User: One arginine on a strand of this target meets three residues of a minibinder's helix at once. The target is a NusA N-terminal domain-containing protein from Rhodobacterales.

Target sequence: MSFQNFTETLTAKAKSLDITIHDLLVEIEREIISETQENYGSQYEYRVKINQDKGRLQLAQVLEVIEFVTDPNRQLSLDKAISLDPTLKVGDLVANQIEPIIPNTAQKYFEFQQLKIENLKINEL

Starting binder: MLERAYRVESEEFGTAILEVYRRPETGRLYYILRYREHVYLFFQDPETGKWVGVGRPKNEEERELFQRIQFLFQDVMDVLRAMQ

The predicted pose of the binder on its target:
């Protein structure tokens, strides 16, 4: 039920705007990035992915490991990095999964969870 | 040591290998994703349960690759979890 509602909502909205579903998703991604920048700061690196089949949103904050942090929005101290994993060292890049910030204009598209990505094949060796 | 290995095929990346290891000291799992000549480390933050990915990019192209491929890892884990 919830998956059908997401697809129906996207289809109806794309039709009302006279654009493709692909173009609509690009616009929603841009809105999410903009809202994320407003709440976490525009100087951060973000990556967003929308799984349109299931309505899943993925967001990560990217940090560099450094000995003396001068910008905690882009940097992770070596001490904290080592507490996460002892093999981390200065210069490593760390991607932390974070909770997405969904703008009000897009919130109805993300009222349900998705667990599967099309075209992904996994075989145990 | 190595507990499991998977061949992962995706439209965006083609073939990658995911290896699952266990740290003997803590019993916690960690994951190595191998893609072409690149190797990435993943684990769950023990306090938050969120995924953490680690890369060592040498240039802007490799930095972009790291940012894209960490989402592949999350998708792979979602699929593996759903197969249980």
């Amino acid at each position: 039920m919830s998956f059908q509602n997401f697809t129906e909502t996207l289809t109806a909205k794309a039709k009302s705007l006279d654009i493709t579903i692909h173009d609509l998703l690009v616009e929603i991604e841009r809105e999410i990035i903009s809202e994320t920048q407003e709440n976490y700061g525009s100087q951060y690196e973000y990556r967003v992915k929308i799984n349109q089949d299931k309505g899943r949103l993925q967001l990560a904050q990217v940090l560099e490991v450094i000995e003396f942090v001068t910008d905690p929005n882009r940097q992770l101290s070596l001490d904290k990095a080592i507490s996460l994993d002892p093999t981390l060292k200065v210069g490593d890049l760390v991607a932390n999964q974070i909770e997405p910030i969904i703008p009000n204009t897009a919130q109805k598209y993300f009222e349900f969870q998705q667990l599967k990505i099309e075209n992904l094949k996994i075989n145990e060796l | 040591m190595l507990e499991r290995a998977y061949r992962v095929e995706s439209e965006e990346f083609g073939t990658a290998i995911l290896e699952v290891y266990r740290r003997p000291e803590t019993g916690r799992l960690y994951y190595i994703l191998r893609y072409r000549e690149h190797v990435y480390l993943f684990f769950q933050d023990p306090e938050t349960g969120k995924w953490v990915g680690v890369g060592r990019p040498k240039n802007e192209e490799e930095r972009e690759l790291f940012q894209r491929i960490q989402f592949l890892f999350q998708d792979v884990m979602d699929v593996l979890r759903a197969m249980q």

How do they fit together?

Reply: That arginine is target R47, met by binder E64, Q67 and F71. Binder strand 1 pairs with the target's C-terminal stretch, K121 to L125, and strand 5 with target L93 to Q97. All structures and outcomes here are computed, and none has been confirmed by experiment. Each mutant is compared with the incumbent, the best design so far.

User: Would V79A, in the binder's helix, outcompete the starting design?

Reply: Plausibly not; they are predicted to be evenly matched. Valine rests against target I122, whereas alanine only grazes I117, L120 and I122. Binder V76 and L80 also cover I122, which may cushion the loss.

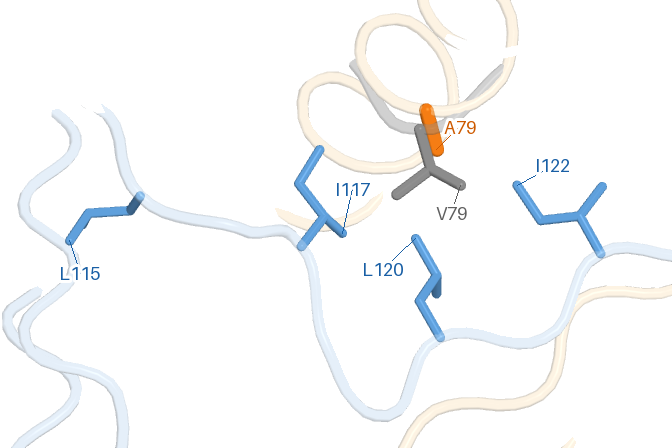
V79A near target I117, L120 and I122, with the old side chain gray, the new one orange and target residues blue. In every panel, a dashed line is a polar contact in that particular model; a bond that most other predictions lack is treated as absent in the text.

User: Can F71L, in the same helix, be regarded as beneficial?

Reply: No, it is predicted to be inconsequential. The ring spans target R47, K49, Q58, L59 and A60, while leucine keeps only R47 and Q58. A smaller hydrophobic group seems sufficient.

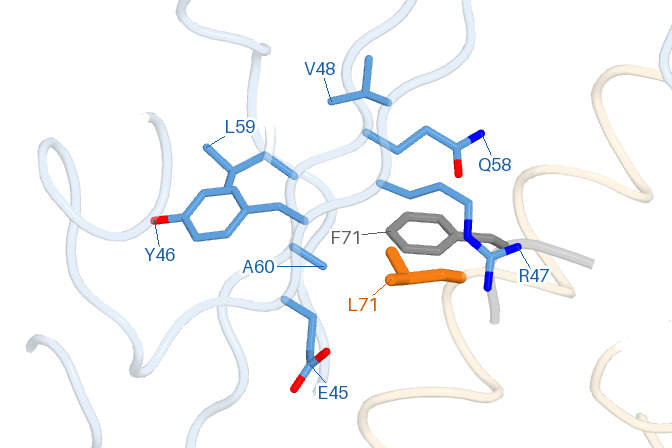
F71L beside target R47, Q58, L59 and A60.

User: Would the binder bind better or worse after F43N, on strand 4?

Reply: Worse, by the prediction. Phenylalanine lies against target L84 and D85. With asparagine the model cannot place the binder confidently, so the new contacts are unknown. A small polar group is presumably poor cover for the leucine.

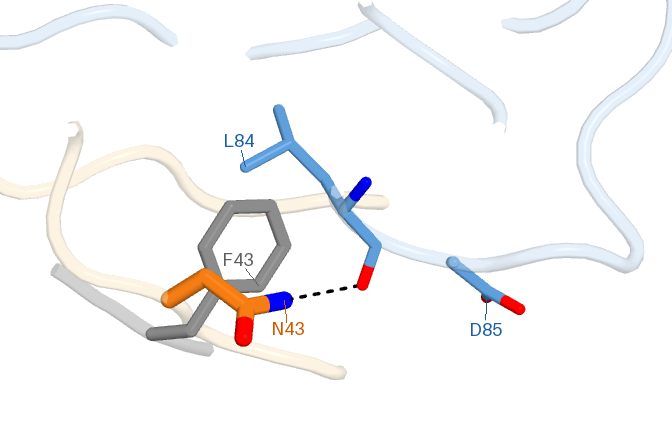
F43N beside target L84 and D85.

User: Suppose D45H were introduced on that strand. What would happen to binding?

Reply: It is predicted to improve greatly, making this mutant the incumbent. Aspartate hardly reaches target L84, but histidine settles against it, and binder Q74 gains a hydrogen bond to target Q97. A ring probably suits the leucine better than a carboxylate, especially with acidic target D85 next door.

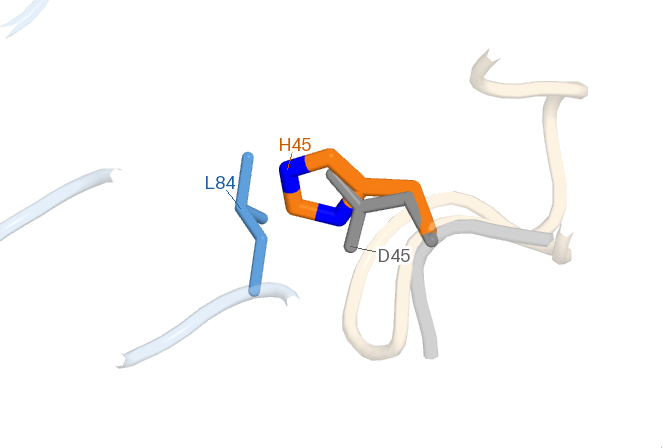
D45H beside target L84.

User: Would V54F, on strand 5, outcompete the incumbent?

Reply: No, it is predicted to lose. Valine contacts target L88 and D92, and phenylalanine contacts D85, L88 and V94. Meanwhile binder F43 loses target D85 and binder H45 loses target L84, suggesting that the bulky ring crowds its neighbours off the target's helix.

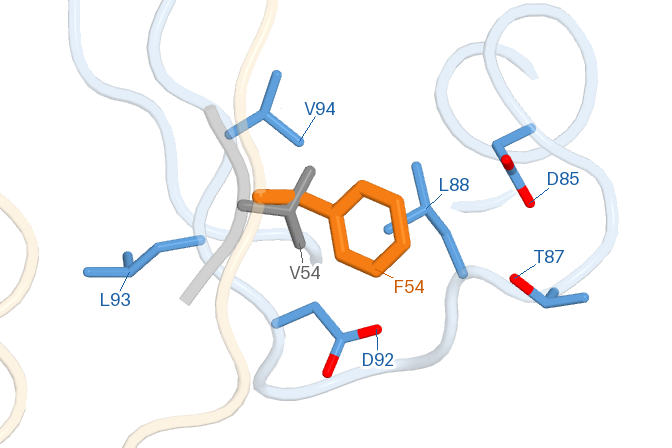
V54F among target D85, L88, D92 and V94.

User: Is G53Q, one position earlier, beneficial?

Reply: No, it is predicted to be detrimental. The backbone hydrogen bond to target A95 survives, and binder Q74 gains one to target Q58. However, binder V54 leaves target D92, and binder R56 loses its bond to the target's T87 backbone. Adding a side chain may distort the fit along this strand.

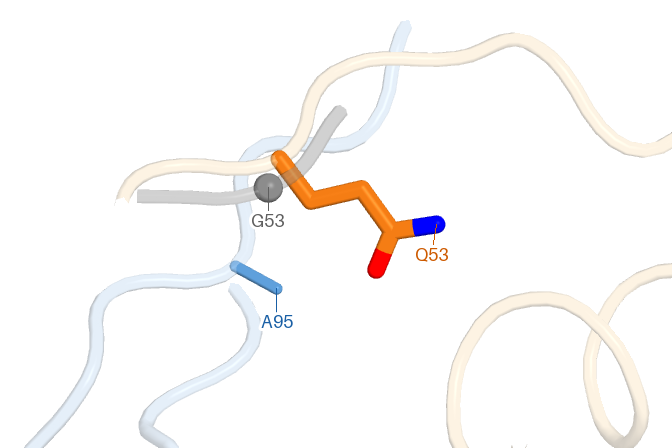
G53Q opposite target A95.

User: Better or worse with E9L, on strand 1?

Reply: Neither; predicted binding is similar. Both residues hydrogen-bond to target K121 backbone to backbone. Leucine also leans on that lysine, to no evident advantage.

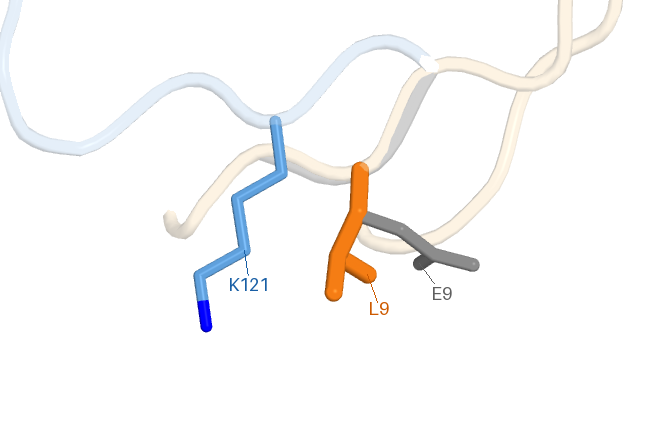
E9L opposite target K121.

User: Suppose the helix carried L80F. What then?

Reply: Little change is expected. Leucine and phenylalanine both sit against target I122, and the larger ring finds no additional partner.

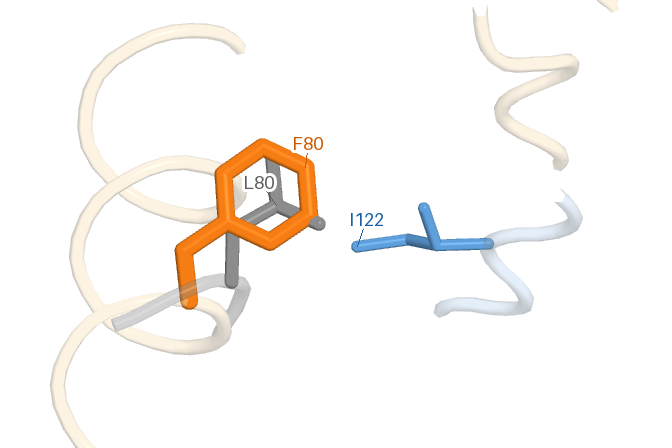
L80F beside target I122.

User: Would F66R, earlier in the helix, beat the incumbent?

Reply: No, it would lose in the model. Phenylalanine covers target L93, V94 and A95, while arginine merely brushes L93 and A95. The bond from binder Q74 to target Q97 also goes. A flexible, charged side chain probably makes a poor lid for this nonpolar stretch.

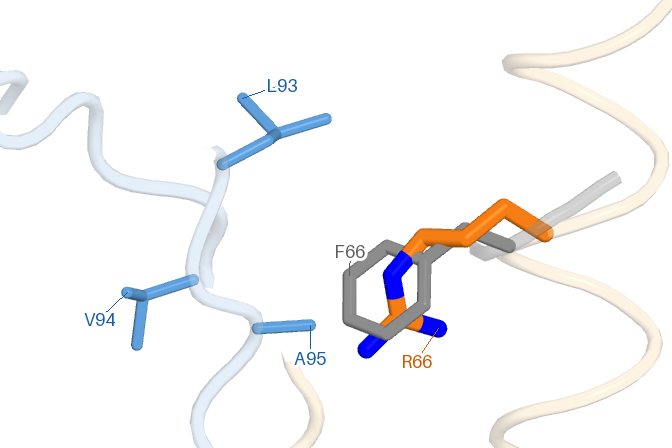
F66R over target L93, V94 and A95.

User: Does P57V, in the loop after strand 5, help engage the target?

Reply: No, the predicted effect is negligible. Valine takes over proline's contact with target L93. Binder F66 loses target V94 and binder Q74 loses its bond to target Q97, apparently without cost.

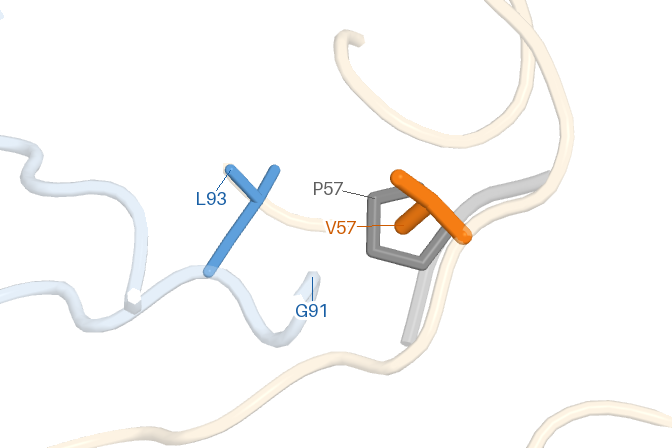
P57V beside target L93.

User: Would binding be better or worse after Q67I, in the helix?

Reply: Better, as computed, so the new incumbent is D45H+Q67I. Glutamine hydrogen-bonds to target E45 and R47 in the starting design, but with H45 present it only rests against target R47 and V62. Isoleucine keeps those two partners. A hydrophobic side chain likely suits the valine and the arginine's carbon stem better than an amide with no bond to the target.

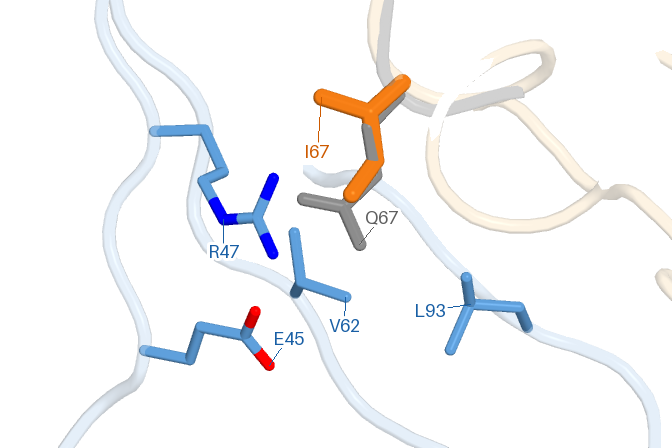
Q67I beside target R47 and V62.

User: What would happen with A5V, on strand 1?

Reply: Probably little, the prediction says. Both residues touch target L125 and pair with its backbone. Along the strand, binder Y6 loses contact with target N123, and binder E11 loses a hydrogen bond to target N119, with no clear penalty.

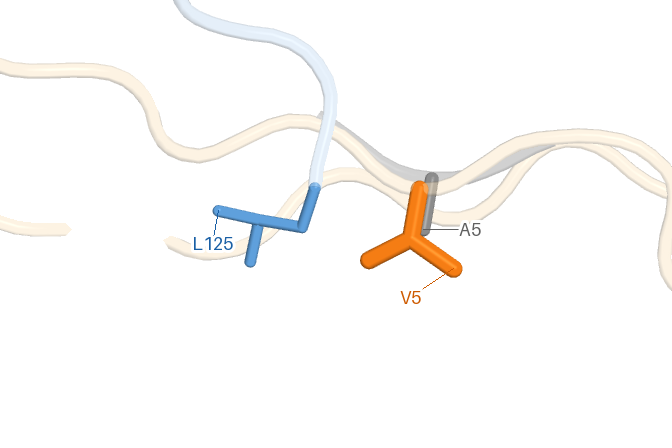
A5V opposite target L125.

User: Would D78E, in the helix, outcompete the incumbent?

Reply: Yes, it is predicted to, and the incumbent becomes D45H+Q67I+D78E. Aspartate forms a salt bridge with target R56, whereas glutamate lies against target I117. The charge is unchanged, so the gain may come from the extra methylene reaching a hydrophobic neighbour.

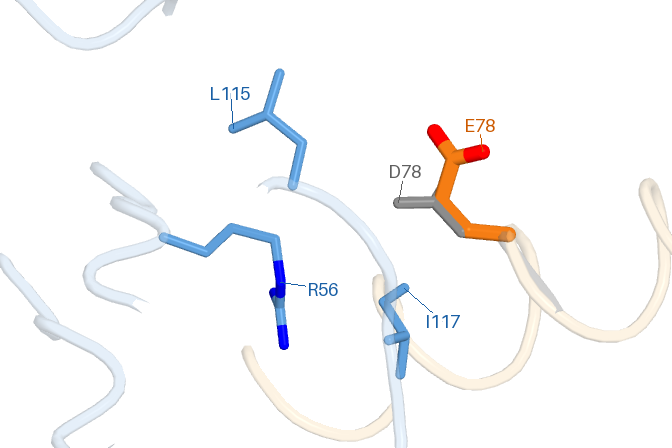
D78E near target R56 and I117.

User: Can H45D, restoring the original strand 4 residue, be regarded as beneficial?

Reply: No, it is detrimental in the prediction. Histidine's contact with target L84 dwindles to a graze with aspartate. The histidine therefore appears to matter even with I67 and E78 in place.

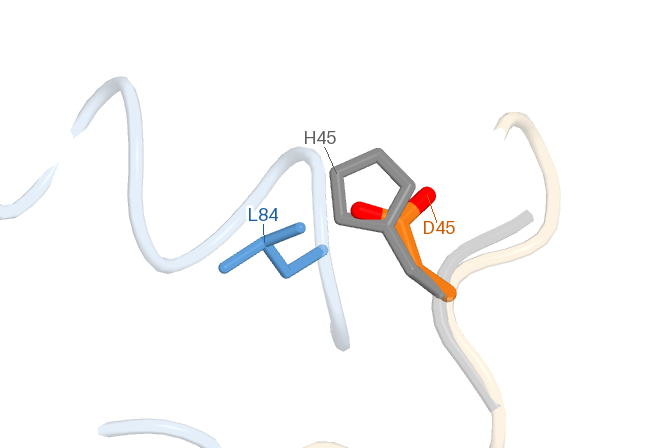
H45D beside target L84.

User: Better or worse after E64D, in the helix?

Reply: Neither; modelled binding stays similar. The shorter acid still forms the salt bridge with target R47, so either length seems adequate.

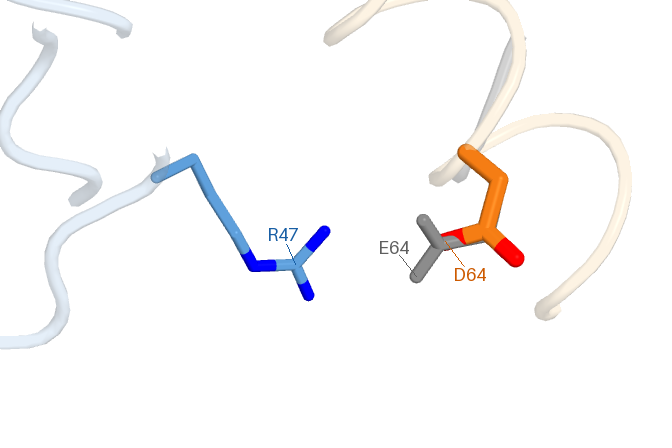
E64D beside target R47.

User: Suppose E9K reversed the charge on strand 1. What would binding do?

Reply: It is expected to change little. The backbone bond to target K121 persists. Glutamate, leucine and lysine all fare alike here, suggesting that this position contributes mainly through its backbone.

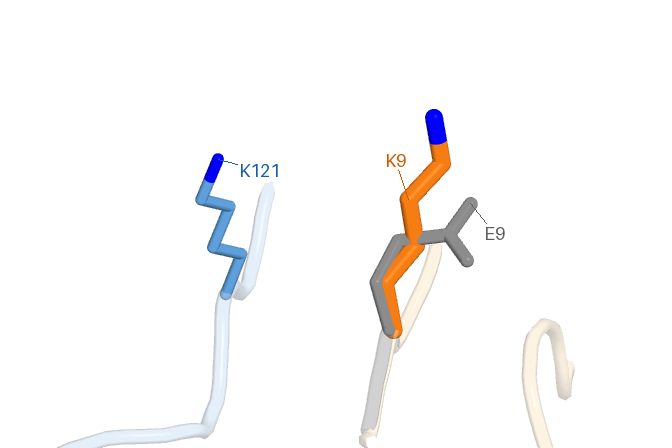
E9K opposite target K121.

User: Would L80F win now that the incumbent carries I67 and E78?

Reply: Plausibly not; the prediction is again a tie. Either side chain contacts target I122, and with phenylalanine, binder V79 loses touch with target L120. Extra bulk seems to offer nothing in either background.

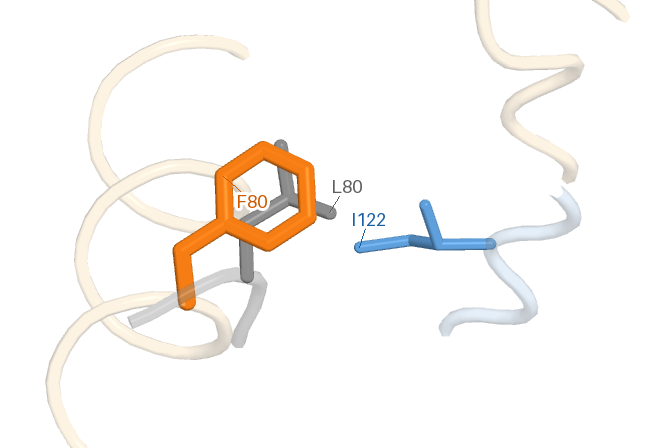
L80F next to target I122.

User: Is R7K, on strand 1, beneficial?

Reply: No, it is computed to make no real difference. Like arginine, lysine pairs with the backbone of target N123 and lies against target L125, which either long stem can apparently reach.

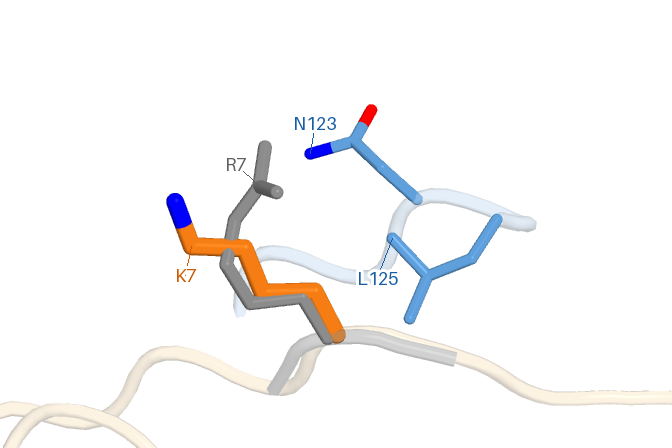
R7K beside target N123 and L125.

User: Which design comes out best overall?

Reply: D45H+Q67I+D78E, which is predicted to bind far better than the start, with a confidently modelled interface.

Final sequence: MLERAYRVESEEFGTAILEVYRRPETGRLYYILRYREHVYLFFQHPETGKWVGVGRPKNEEERELFIRIQFLFQDVMEVLRAMQ

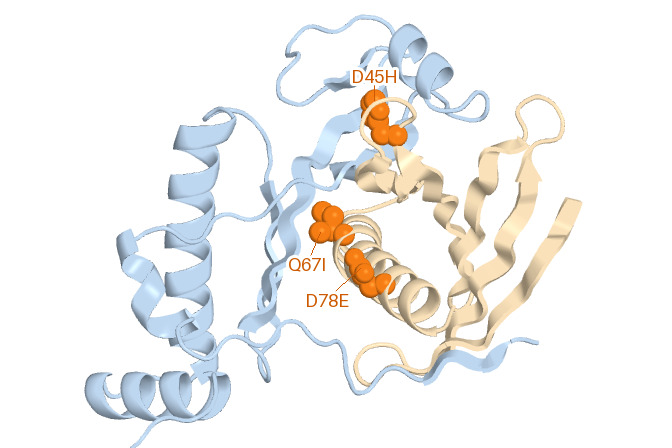
The whole final complex, with the target pale blue, the binder pale orange and side chains that differ from the start as orange spheres.

User: What does this target want from a binder?

Reply: The predictions favor hydrophobic cover around two paired strands. Binder F43 and H45 put rings against target L84, F66 covers target L93 and A95, and I67 meets target R47 and V62. At binder 78, glutamate reaching target I117 is preferred to aspartate. Binder strand 5 does best with G53 and V54 left small.

Other positions look permissive. Binder 5, 7 and 9 keep their backbone pairing through the swaps tried, 64 accepts either acid opposite target R47, and 57, 71, 79 and 80 tolerate another nonpolar residue.

The predictions argue against asparagine at binder 43, aspartate at 45, arginine at 66, and bulk such as glutamine at 53 or phenylalanine at 54.